# Side-chain substitutions in a minibinder against a barstar domain protein

The starting design is a 68-residue minibinder that lays helices 2 and 3 against a barstar (barnase inhibitor) domain-containing protein from Intrasporangiaceae. Every structure and outcome here is computed, and none is measured.

Target: MIRVLGPEVSIADVVREAQRHGGEVSVVPAGSTKAESIDLFAEVLDFPDWFGRNLDALADCLHDYAEEPHEDGLTRHLVWDGVAQLRREHPDGYEDITSVLEEVTADHDTFVVTVLDR

Starting binder: SSKADELLARFQNLINSYPFAPYFAPYLFKKLKERLAAAKSDEEKERIFEDFKSWLLLVAAAYERMEQ

Predicted structure:
């Protein structure tokens, strides 16, 4: 389950609401290309050194991220921020990454993704 | 403990200079604390700090691009 919110929505409000429920929140900015965006996921979420920097590796590492130990009953909320340029200039790359995010959310009930299209 | 605490304080000061930092800080500090606790030398702790600083600068560049 993935939700996409438009530029009228404040990232600060999204983060505060997620934090208010006691959930863990991570924000990852989109890059200007697919490759830069994959690199930003790896850096912000501290993926292992063997990370192959491709979609299959991204999926594997996001599954691991979603499975990291956390407090009972809490969600892990990933905010993918600032995708508008990527979606406009590299729509196939945007769709490839959102498909991976959708896959991971489908497999993990406590993993939530919000995409900020700004 | 003293070296780890010093580096955590330095990292906090560094991220305070970025308006976007509150969105990233909880997870980054969690990971930084874990990596520093596992480190076996002060030299290794310094390398970990420099890695996290580099990651912060990459994120800063992404947000500067968004504001263009």
């Amino acid at each position: 389950m993935i939700r996409v919110l438009g530029p009228e929505v404040s990232i600060a409000d999204v983060v505060r609401e997620a934090q208010r429920h006691g959930g863990e929140v991570s924000v990852v900015p989109a890059g200007s290309t697919k490759a830069e965006s994959i690199d930003l996921f790896a850096e912000v979420l501290d993926f292992p050194d063997w990370f192959g920097r491709n979609l299959d590796a991204l999926a594997d590492c996001l599954h691991d991220y979603a499975e990291e130990p956390h407090e009972d009953g809490l969600t892990r909320h990933l905010v993918w921020d600032g995708v508008a340029q990527l979606r406009r200039e590299h729509p196939d790359g945007y769709e490839d990454i959102t498909s991976v995010l959708e896959e991971v959310t489908a497999d993990h009930d406590t993993f939530v993704v919000t995409v900020l299209d700004r | 403990s003293s070296k780890a605490d010093e580096l955590l304080a330095r990292f906090q000061n560094l991220i305070n200079s970025y308006p976007f930092a509150p969105y990233f800080a909880p997870y980054l500090f969690k990971k930084l604390k874990e990596r520093l606790a596992a480190a076996k030398s002060d030299e290794e702790k310094e390398r970990i700090f420099e890695d996290f600083k580099s990651w912060l600068l990459l994120v800063a560049a992404a947000y500067e691009r968004m504001e263009q």

On helix 2, Y23, F24 and Y27 cover largely hydrophobic surface, while K30, K31 and R35 pair with acidic side chains. Helix 3 contributes W55, L58, A62, Y63 and M66. Residues belong to the binder unless labelled as the target's. Each step modifies the reference, meaning the best design so far, and is compared with it.

## L28M/A62M/Y63F

Q: What is the expected affinity change for L28M/A62M/Y63F?

A: A large decrease. In the reference, A62 rests against target P29 and L40, and Y63 hydrogen-bonds to target D81; L28 has no steady partner. Phenylalanine lacks the bonding hydroxyl, but the variant cannot be placed reliably, so the cause is uncertain.

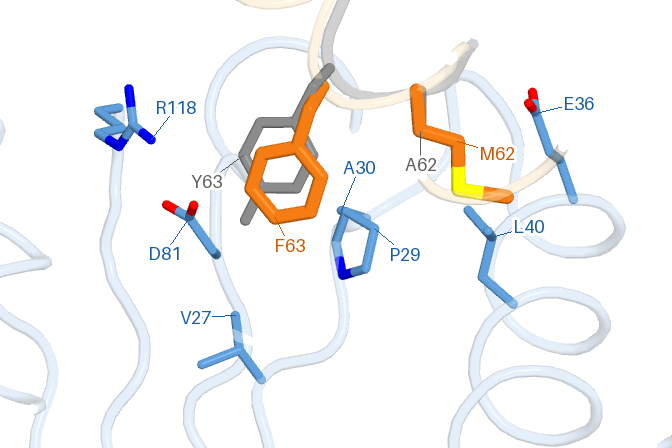
A62M/Y63F overlaid on the reference pose near target P29, L40 and D81, with old side chains gray, new ones orange and target residues blue. Each close-up shows one of several predicted models, with close polar atoms joined by dashes; the text counts only contacts that most of the models share.

## P26N/Y63A/R65E

Q: With P26N/Y63A/R65E, is binding tightened or loosened?

A: Greatly loosened, by prediction. P26 and R65 only graze the target in the reference, whereas Y63 engages target P29 and D81. Removing that ring is a plausible cause, though no dependable pose emerges to support it.

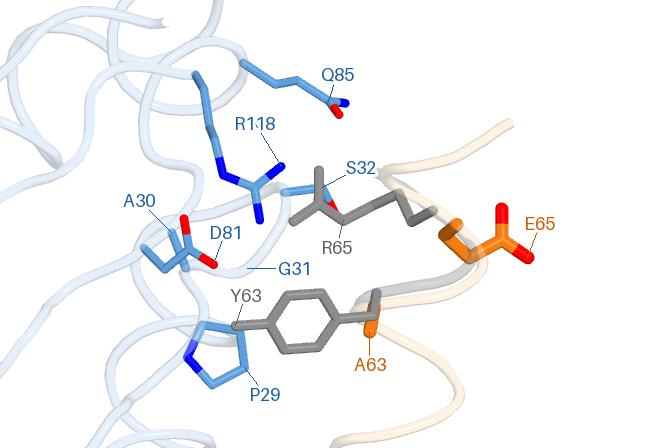
Y63A/R65E overlaid on the reference pose near target P29, G31, S32 and D81.

## K30I/A62G

Q: Does K30I/A62G strengthen or weaken the complex?

A: It is predicted to weaken it severely. The substitutions remove the charge that pairs with target E24 and E68 and the methyl that meets target P29 and L40. Glycine may also destabilize helix 3. How this variant sits is unresolved.

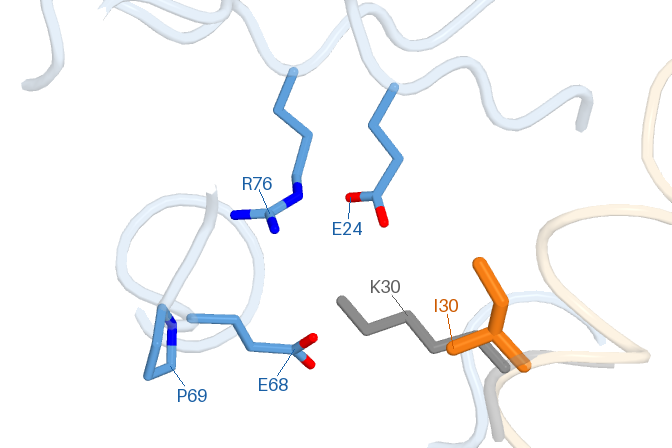
K30I overlaid on the reference pose near target E24, E68 and R76.

## F20Y/L58K/A62V

Q: Can F20Y/L58K/A62V be regarded as beneficial for engaging the target?

A: Yes, the predicted benefit is large, and this variant becomes the reference. L58 lay against target L40 and E43; K58 keeps the latter contact and adds a salt bridge there. V62 meets target P29 and L40, perhaps filling the space better than alanine, while Y20 only brushes the target. Elsewhere, V59 gains target V44, F24 loses packing and K30 loses its bridge to target E68. No substitution can take sole credit.

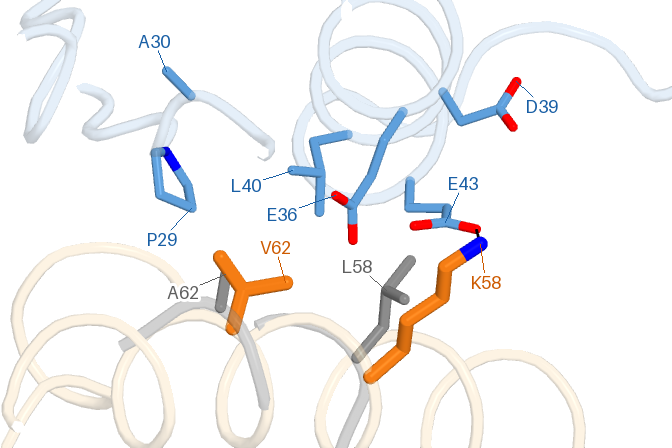
L58K/A62V beside target P29, L40 and E43.

## F24R/K31R/E67D

Q: Does F24R/K31R/E67D make the binder bind better?

A: No, predicted binding is far worse. R24 brings a positive charge near target R118, replacing a ring that lightly touched target V27 and V44. Y23 and V59 also lose packing. Positions 31 and 67 still form salt bridges, which makes F24R the likeliest cause.

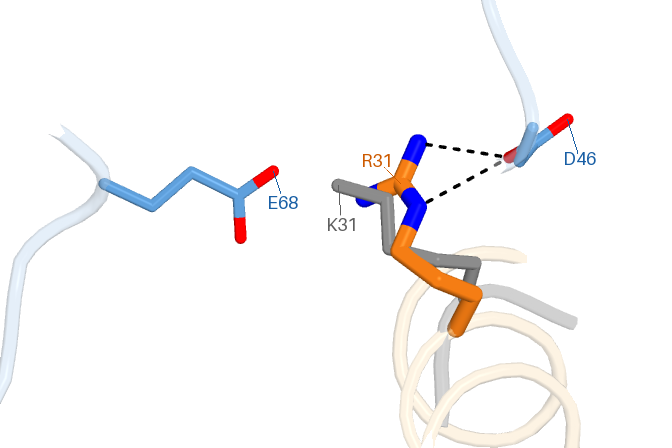
K31R beside target D46 and E68.

## Y27F/K30Y

Q: Does Y27F/K30Y damage the interface?

A: Yes, binding is expected to suffer. F27 still lies against target L45 and Y65 but cannot hydrogen-bond to target E68, and Y30 gives up the salt bridge to target E24. Either polar loss could matter.

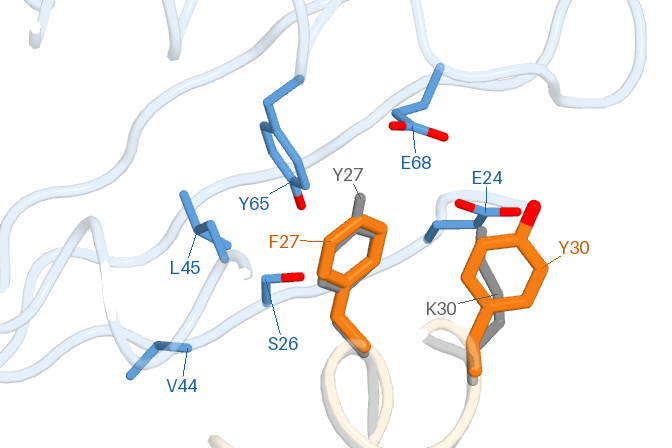
Y27F/K30Y beside target E24, L45, Y65 and E68.

## Y20L/Y23F/K30L

Q: What affinity change is expected for Y20L/Y23F/K30L?

A: A large decrease. F23 keeps target I11, A12 and V15 but loses target V27, and L30 cannot pair with target E24. Position 20 remains peripheral. These modest changes do not fully explain so large a drop.

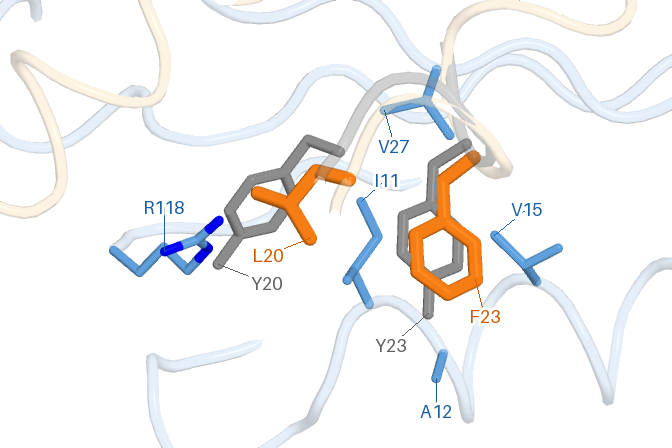
Y20L/Y23F beside target I11, A12, V15, V27 and R118.

## Y27R/V62R/M66H

Q: Does Y27R/V62R/M66H tighten or loosen binding?

A: It loosens modelled binding greatly. R27 bridges to target E24 and E68 but approaches the positive target R76. R62 trades packing against target L40 for a backbone hydrogen bond to target A30, and position 66 shifts from target G82 to target R118. Y23 also loses target I11 and A12. The added polar contacts apparently cannot repay the lost hydrophobic ones.

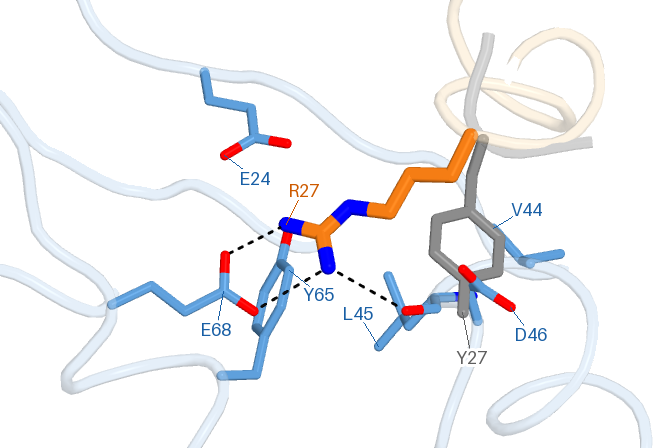
Y27R near target E24, L45, Y65 and E68, with the old binder overlaid on the new pose.

## A25S/Y27G/R35K

Q: Is the complex stronger or weaker with A25S/Y27G/R35K?

A: Much weaker, as computed. Glycine erases the contacts of Y27 with target L45, Y65 and E68, probably the main cost. K35 only skims target D46, where arginine made a salt bridge, and position 25 stays out of steady contact.

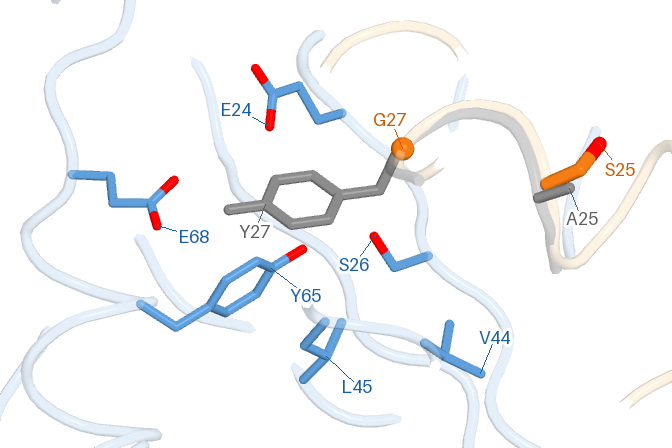
A25S/Y27G shown with target L45, Y65 and E68.

## K58G/M66G

Q: Is K58G/M66G beneficial for engaging the target?

A: No, it is predicted to be detrimental. The bridge from K58 to target E43 and the contact of M66 with target G82 both vanish, and E67 loses its bridge to target R118. Two glycines may also make the helix less stable.

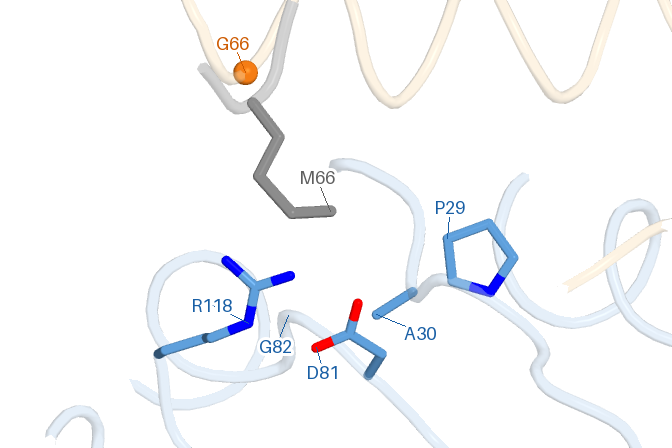
M66G near target P29, G82 and R118.

## R35M/V59K/Y63V

Q: Does R35M/V59K/Y63V improve binding?

A: No, predicted binding falls sharply. In the reference, R35 pairs with target D46, V59 covers target P29 and V44, and Y63 bonds to target D81. Each replacement seems ill suited to those partners, but the variant has no trustworthy pose from which to judge.

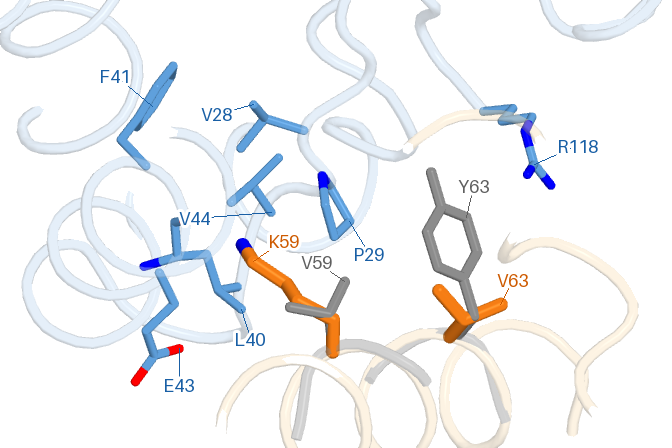
V59K/Y63V overlaid on the reference pose near target P29, L40 and V44.

## K31R/F52I

Q: Can you tell whether K31R/F52I damages the interface?

A: Binding is expected to hold about level, and the reference stays. Position 31 switches its salt bridge from target E68 to target D46, while F52I loses only a glancing contact. This suggests that K31R was not the main problem in F24R/K31R/E67D.

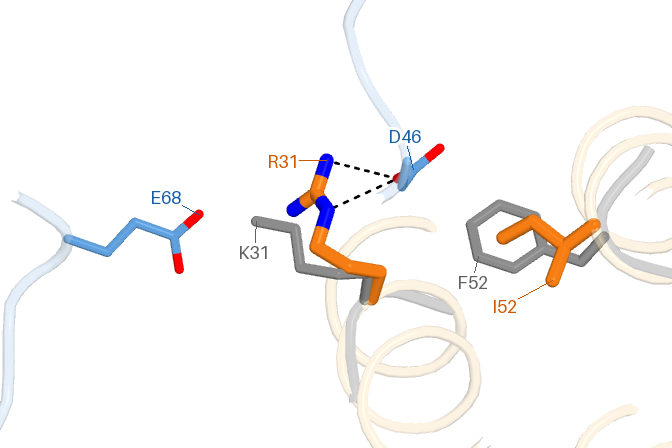
K31R/F52I shown with target D46 and E68.

## R35K/W55K

Q: What is the expected affinity change for R35K/W55K?

A: An increase, and both substitutions enter the reference. W55 simply rested against target E43, whereas K55 forms salt bridges with target E43 and D46. K35 preserves the bridge to target D46, and F24 regains target V44. Better charge matching plausibly outweighs the new proximity of D51 to the likewise negative target D46.

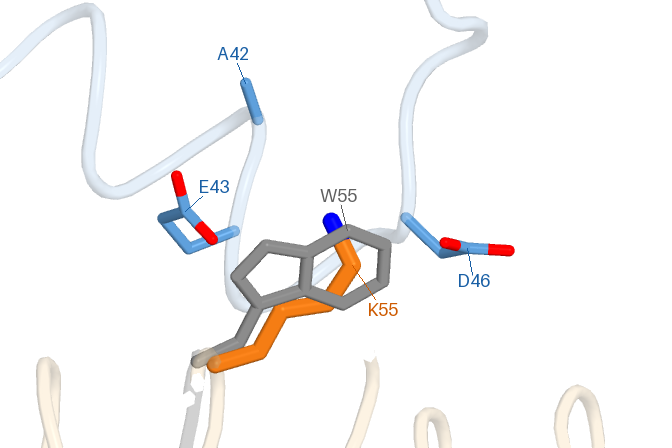
W55K beside target A42, E43 and D46.

## K30I/K55R

Q: With K30I/K55R, is binding tightened or loosened?

A: Seemingly neither, in the prediction, so the reference stands. R55 keeps the bridge to target D46 but only packs against target E43. I30 loses both the attraction to target E24 and the repulsion from target R76, which may cancel. That points toward A62G in the earlier K30I/A62G step, although the background differs.

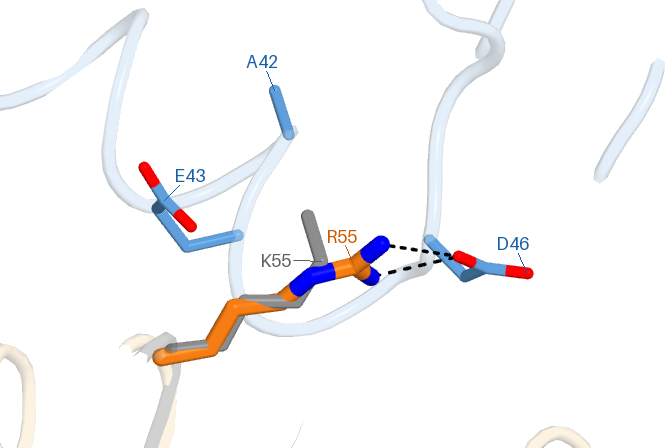
K55R beside target A42, E43 and D46.

## Y27I/L28Y/K30R

Q: Does Y27I/L28Y/K30R strengthen or weaken the complex?

A: It greatly weakens the modelled complex. I27 touches target V44 and L45 but loses the tyrosine's hold on target Y65 and E68. Y28 adds a backbone hydrogen bond to target E43 and R30 adds a bridge to target E68, apparently without making up the difference.

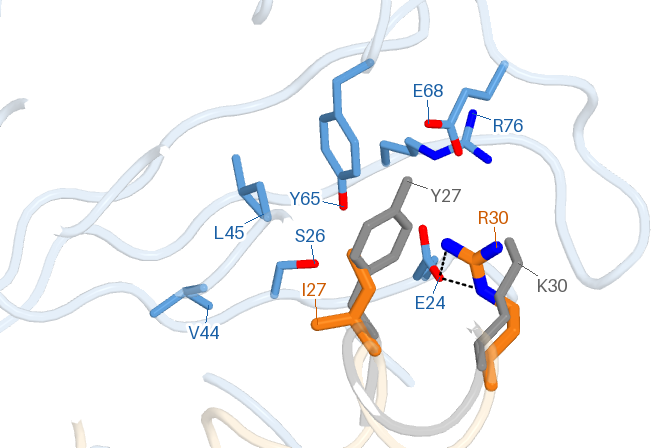
Y27I/K30R near target E24, L45, Y65 and E68.

## Y23V/L28N/K30Y

Q: Can Y23V/L28N/K30Y be regarded as beneficial?

A: No, it is predicted to be detrimental. The smaller V23 keeps target I11 and V27 but loses target A12 and V15. N28 exchanges packing against target V44 for a backbone hydrogen bond to target E43, and Y30 finds no steady partner. Reduced hydrophobic coverage is a likely explanation.

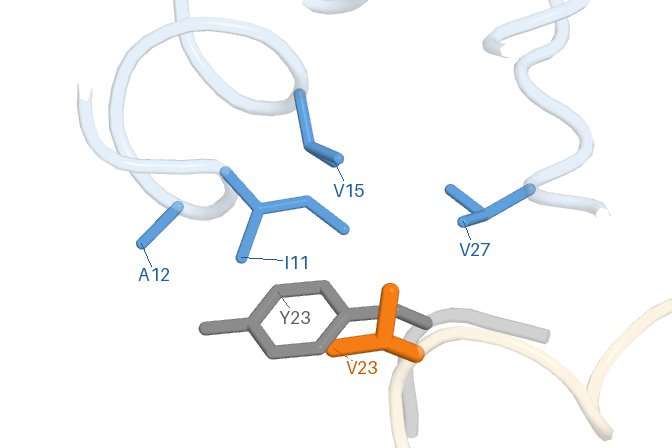
Y23V near target I11, A12, V15 and V27.

## What this target wants from a binder

The best design overall carries F20Y/R35K/W55K/L58K/A62V and is predicted to bind far better than the start, with a confidently modelled interface.

Final binder: SSKADELLARFQNLINSYPYAPYFAPYLFKKLKEKLAAAKSDEEKERIFEDFKSKLLKVAAVYERMEQ

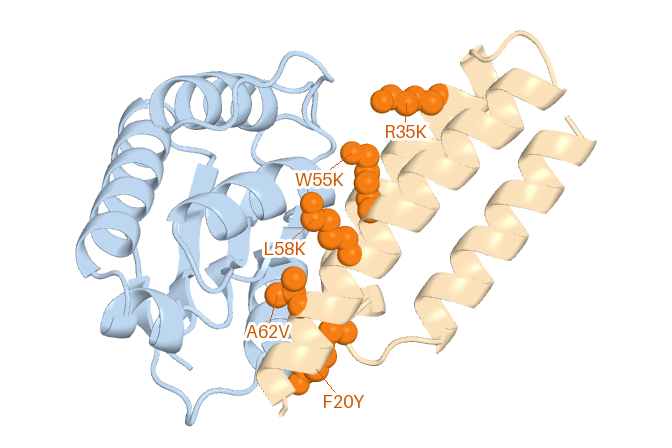
The whole final complex, with the target pale blue, the binder pale orange and side chains that differ from the start as orange spheres.

The predictions favor three tyrosines: Y23 over target I11, A12, V15 and V27; Y27 against target L45 and Y65, bonding to target E68; and Y63 against target P29, bonding to target D81. Every variant that replaces one fares worse, even with phenylalanine, although other substitutions always accompany the change.

They also favor positive side chains at 31, 35, 55 and 58, facing target E43, D46 and E68. Lysine serves at all four, and arginine appears acceptable at the first three. The charge at 30 seems dispensable. Compact hydrophobic residues such as valine suit 59 and 62, over target P29, L40 and V44, while F24 and L28 add cover on target V44.

The changes to avoid, by these predictions, are glycine at contacting helix positions, long side chains at 62, positive charge at 24 or 59, and trading hydrophobic packing for extra polar contacts.